Biochemist: What is the target, and where does the binder sit?

Structural biologist: It is an SH3 domain-containing protein from Cyanophyceae. A nanobody is modelled against a patch of strands and neighboring loops. Structures and binding outcomes alike are computed estimates, with nothing measured.

Biochemist: The target sequence is MKLNGLRLALGTGLVMGLSMPAIAQMAEVPTPNRSGDYTTAIMQGNRGNYYNRRWLVVDPDPTYLNCRLSPNGVVRSRIAPGAILTAEFVRNEAIVFQNGAPWLRVRGTDALTFAQPGQTLGTCYVRANRQYIAPINEDAR

The starting nanobody, numbered sequentially, is EVQLVESGGGLVQAGGSLRLSCVASGITSGLQFAAWYRQPPGNERDWVATIAGSYIFYADSVKGRFTVSRDNAKNTLYLQMNSLEPEDTATYYCWDIRRRIWGQGTLVTVSS

What does the substitution A52V in CDR2 do?

Structural biologist: Predicted binding is greatly improved. Ala52 only grazes target Pro135, whereas Val52 packs against target Ile136. The larger branched group probably suits that nonpolar surface, though the pose also shifts. This variant becomes the running best.

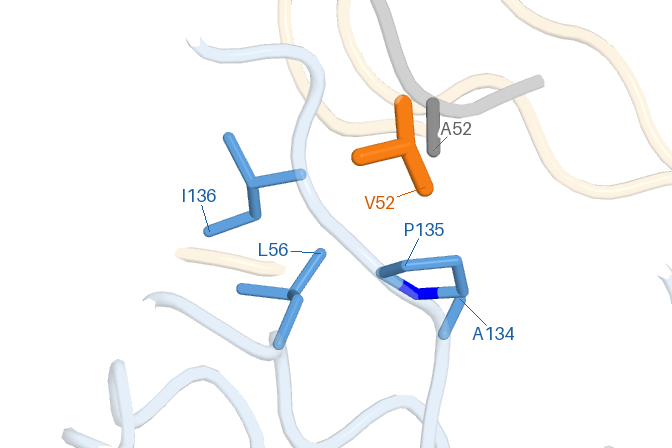
A52V near target Leu56, Pro135 and Ile136, with the old side chain gray, the new one orange and target residues blue. The close-ups each come from a single predicted structure, whose polar contacts are dashed; the discussion ignores those that don't recur across predictions.

Biochemist: What about R98G, in CDR3?

Structural biologist: It ranks far lower than the running best. Arg98 packs against target Leu56 and Ile84, hydrogen-bonds to the Gly82 backbone and forms a salt bridge with Asp110. Glycine has no side chain for these jobs, and no reliable pose emerges.

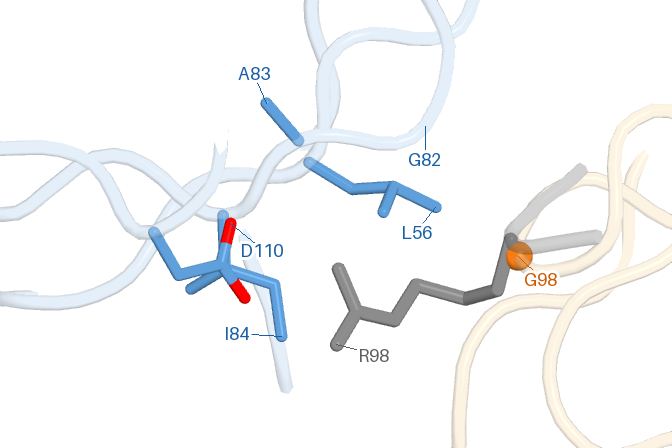
R98G overlaid on the earlier pose, near target Leu56, Gly82, Ile84 and Asp110.

Biochemist: And serine there, R98S?

Structural biologist: This is predicted to impair binding severely, leaving the placement uncertain. Serine can hydrogen-bond, but it is uncharged and probably too short to reach arginine's partners.

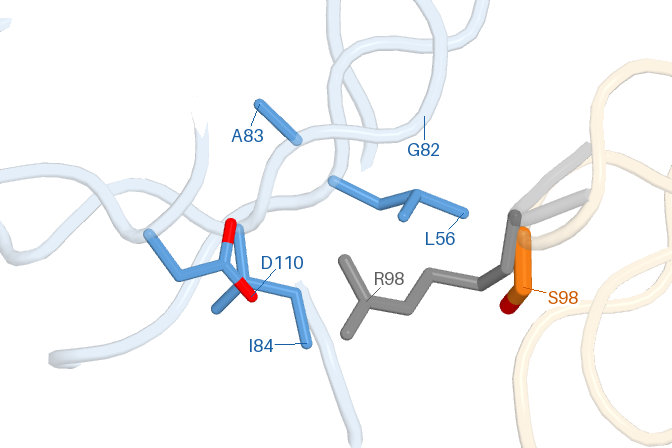
R98S overlaid on the earlier pose, near target Gly82 and Asp110.

Biochemist: How does R98V fare?

Structural biologist: It is computed to be highly unfavorable, with no dependable pose. Valine is nonpolar, like arginine's stem, but has nothing to offer the target's Gly82 backbone or Asp110.

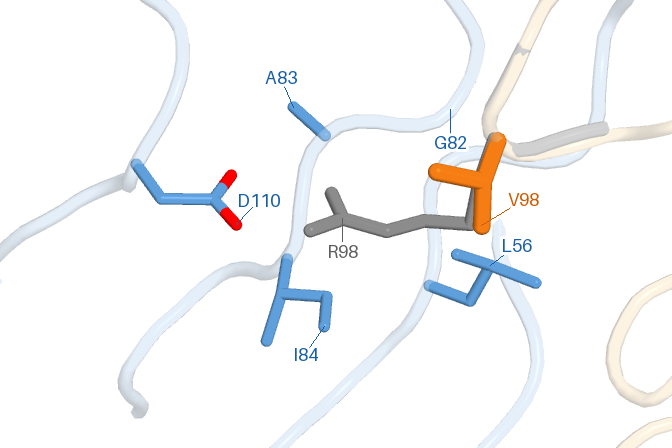
R98V overlaid on the earlier pose, near target Leu56, Ile84 and Asp110.

Biochemist: Next door, what happens with I97L?

Structural biologist: Predicted binding is sharply reduced. Ile97 rests on target Leu56 and Val58, while Leu97 meets Pro81 in a different pose. Since the two are isomers, branching seems to matter here beyond hydrophobicity.

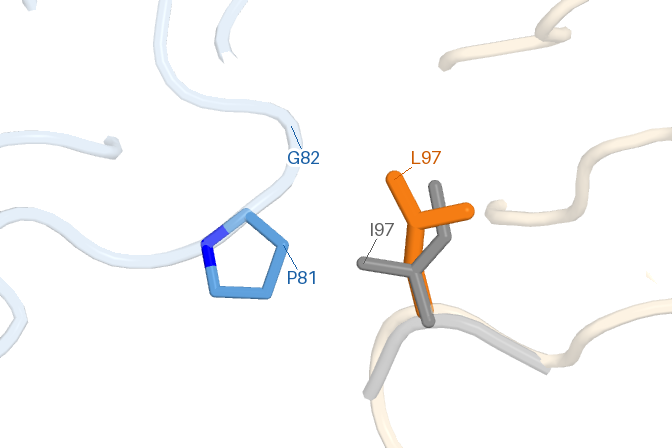
I97L near target Pro81 and Gly82, with the old binder overlaid on the new pose.

Biochemist: And R100W, also in CDR3?

Structural biologist: That variant ranks far lower. Arg100 lies against target Pro81, and with tryptophan the nanobody has no convincing placement. Aromatic rings often pack well on proline, so that contact doesn't explain the result.

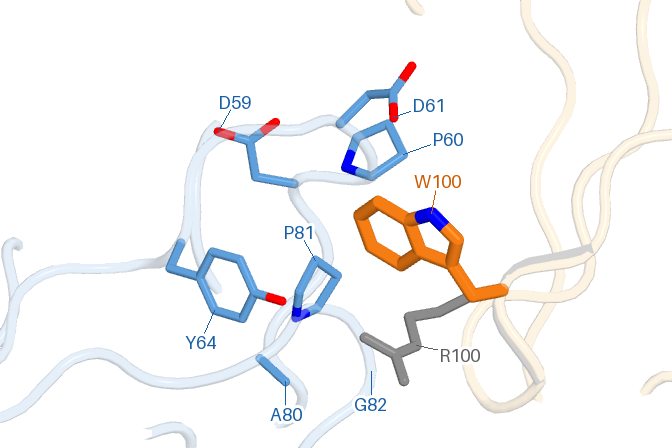
R100W overlaid on the earlier pose, near target Pro60, Tyr64 and Pro81.

Biochemist: Back at binder position 98, what does R98I do?

Structural biologist: It is predicted to impair binding heavily, and the pose is unresolved. Isoleucine could in principle suit target Leu56 and Ile84, but nonpolar bulk apparently cannot replace arginine's reach and charged tip.

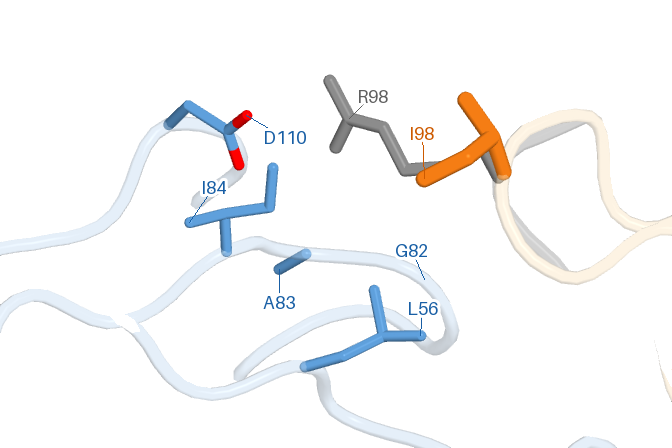
R98I overlaid on the earlier pose, near target Leu56, Ile84 and Asp110.

Biochemist: What about F57H, in CDR2?

Structural biologist: Predicted binding is greatly reduced. Phe57 packs against target Pro32, Tyr38, Ala134 and Pro135, while the histidine variant lacks a trustworthy pose. The smaller, more polar ring may weaken that packing without supplying anything in exchange.

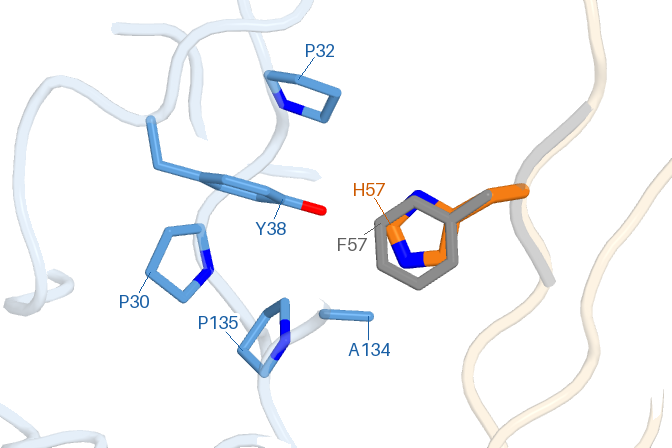
F57H overlaid on the earlier pose, near target Pro32, Tyr38, Ala134 and Pro135.

Biochemist: How does R100T compare?

Structural biologist: It ranks far below the running best and cannot be placed reliably. Both threonine and tryptophan give up arginine's flexible length and positive charge, but the Pro81 contact doesn't reveal which matters.

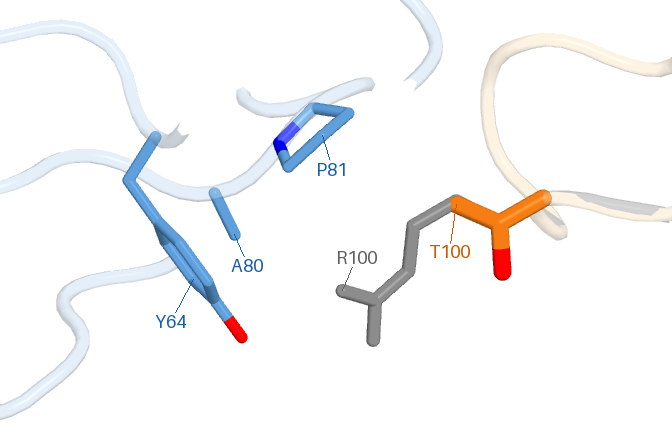
R100T overlaid on the earlier pose, near target Tyr64, Ala80 and Pro81.

Biochemist: And R98H?

Structural biologist: It is computed to be strongly unfavorable. The nanobody adopts another pose, where His98 merely brushes target Phe114. Shorter and mostly neutral, histidine seems unable to span the surface from Leu56 to Asp110.

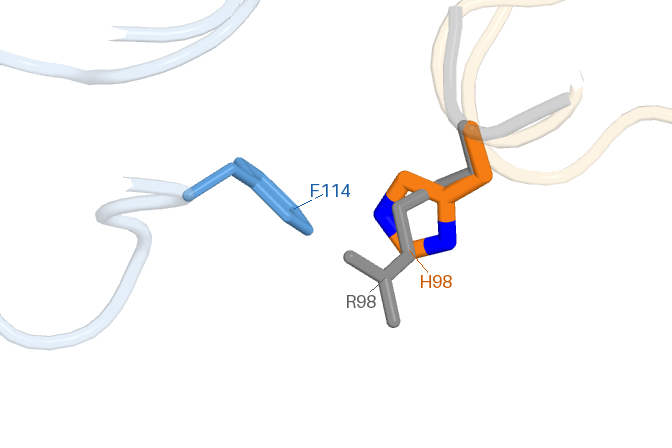
R98H near target Phe114, with the old binder overlaid on the new pose.

Biochemist: In CDR1, what does F33V do?

Structural biologist: Predicted binding is much reduced. Phe33 leans on target Leu56, and with valine no clear pose is found. A short side chain probably covers too little of that leucine.

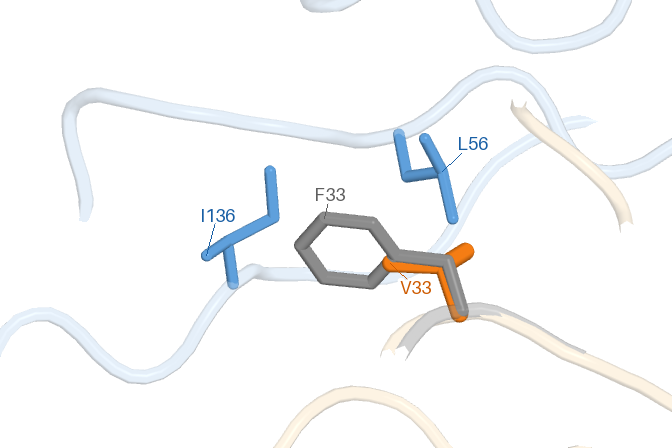
F33V overlaid on the earlier pose, near target Leu56 and Ile136.

Biochemist: What happens with F57D?

Structural biologist: Predicted binding is improved. Asp57 gives up phenylalanine's packing but forms a salt bridge with target Arg130. Binder Val52 also gains contact with target Leu56, and binder Tyr55 packs against target Ala134 and hydrogen-bonds to Tyr38. The charge pairing and these adjustments plausibly repay the lost ring, as histidine apparently cannot. The running best now carries A52V and F57D.

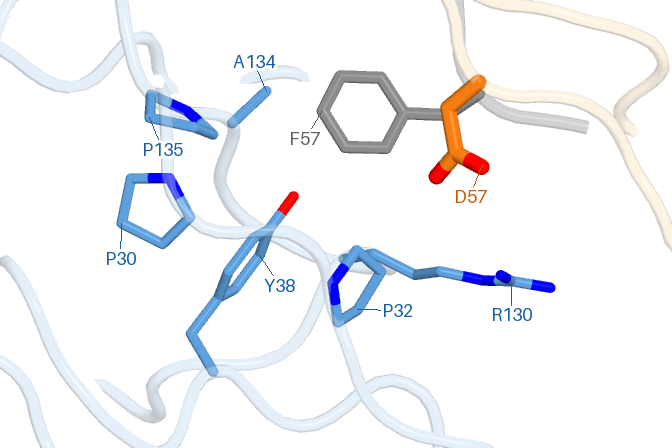
F57D near target Pro32, Tyr38, Arg130 and Pro135.

Biochemist: And Y55I, in the same loop?

Structural biologist: Predicted binding is essentially unchanged, so the running best stands. Tyr55 packs against target Val29, Ala134 and Pro135, besides its hydrogen bond to Tyr38. Ile55 touches Val29 and Asn137 instead, and binder Ser54 loses its hydrogen bond to Asn137. The tyrosine's contacts appear replaceable.

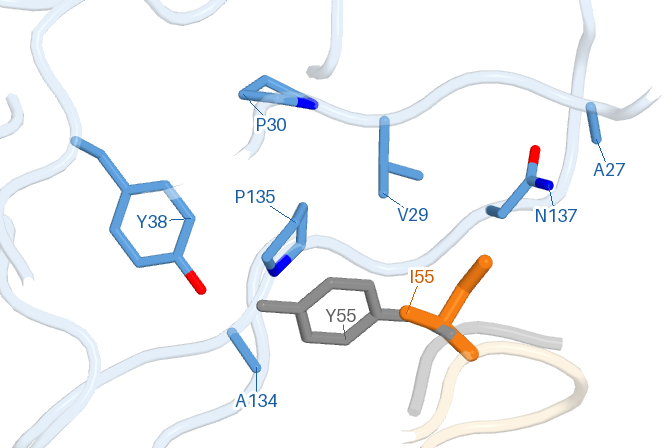
Y55I near target Val29, Tyr38, Pro135 and Asn137.

Biochemist: What about S54Y?

Structural biologist: It ranks about level and is not kept. Ser54 hydrogen-bonds to target Asn137, which Tyr54 only skims. Meanwhile, binder Tyr58 gains a backbone hydrogen bond to target Arg130, perhaps offsetting the loss.

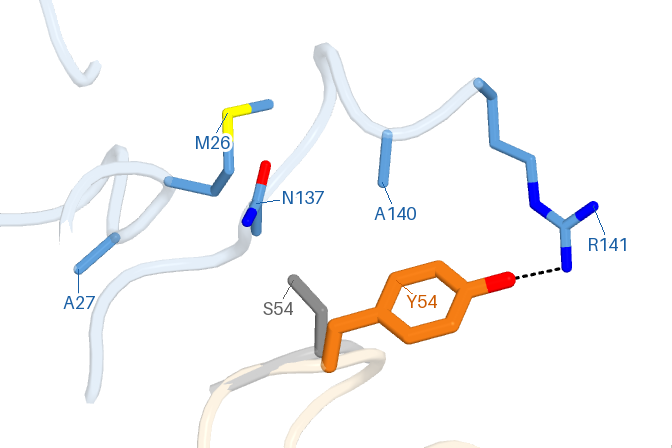
S54Y near target Met26, Ala27 and Asn137.

Biochemist: How does Y55R fare?

Structural biologist: It is computed to be roughly neutral, so Tyr55 stays. Arg55 trades the tyrosine's contacts for packing against target Thr31. Binder Val52 also leaves target Leu56, and the bond from binder Ser54 to target Asn137 goes. The contacts don't explain why this costs so little.

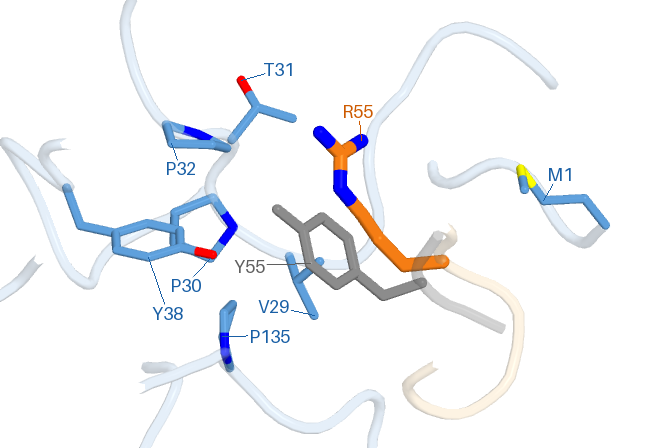
Y55R near target Val29, Thr31 and Tyr38.

Biochemist: And F33Y?

Structural biologist: Predicted binding is about the same, and Phe33 is retained. In the running best it touches target Leu56 and Ile136, while Tyr33 keeps only Leu56. Together with the valine result, this suggests that a broad ring against Leu56 is what counts.

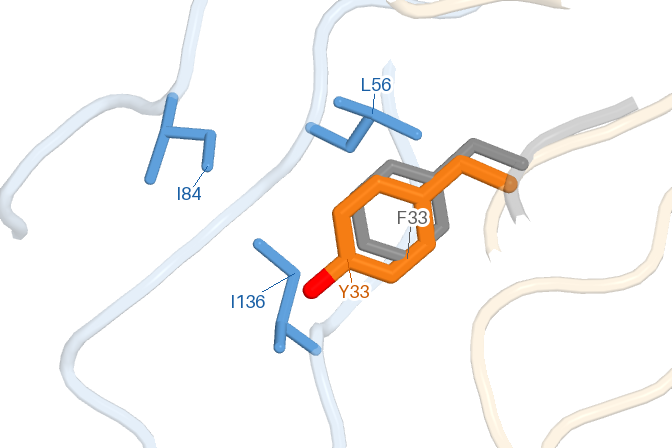
F33Y near target Leu56, Ile84 and Ile136.

Biochemist: Which design is best overall?

Structural biologist: The one combining A52V and F57D. It ranks far higher than the start and has a confidently predicted interface.

Its sequence is EVQLVESGGGLVQAGGSLRLSCVASGITSGLQFAAWYRQPPGNERDWVATIVGSYIDYADSVKGRFTVSRDNAKNTLYLQMNSLEPEDTATYYCWDIRRRIWGQGTLVTVSS

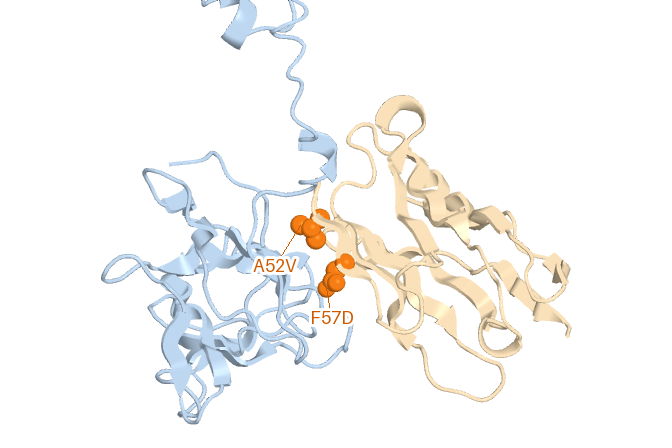
The final complex, with the target pale blue, the binder pale orange and the side chains that differ from the start as orange spheres.

Biochemist: So what does this target want from a binder?

Structural biologist: The predictions favor nonpolar packing around target Leu56, supported by charge pairing. The binder supplies that packing with an aromatic ring at 33, valine at 52 and isoleucine at 97. Arg98 reaches from this patch to the target's Gly82 backbone and Asp110, while Arg100 lies against Pro81. An aspartate at binder position 57 pairs with target Arg130, as does the framework's Asp60. Binder Tyr37, Trp95 and Trp102 pack against target Pro60, though no variant tests them.

Binder positions 54 and 55 tolerate quite different side chains, without a predicted gain. The predictions argue against replacing either CDR3 arginine, shrinking Phe33, swapping Ile97 for leucine or putting histidine at 57.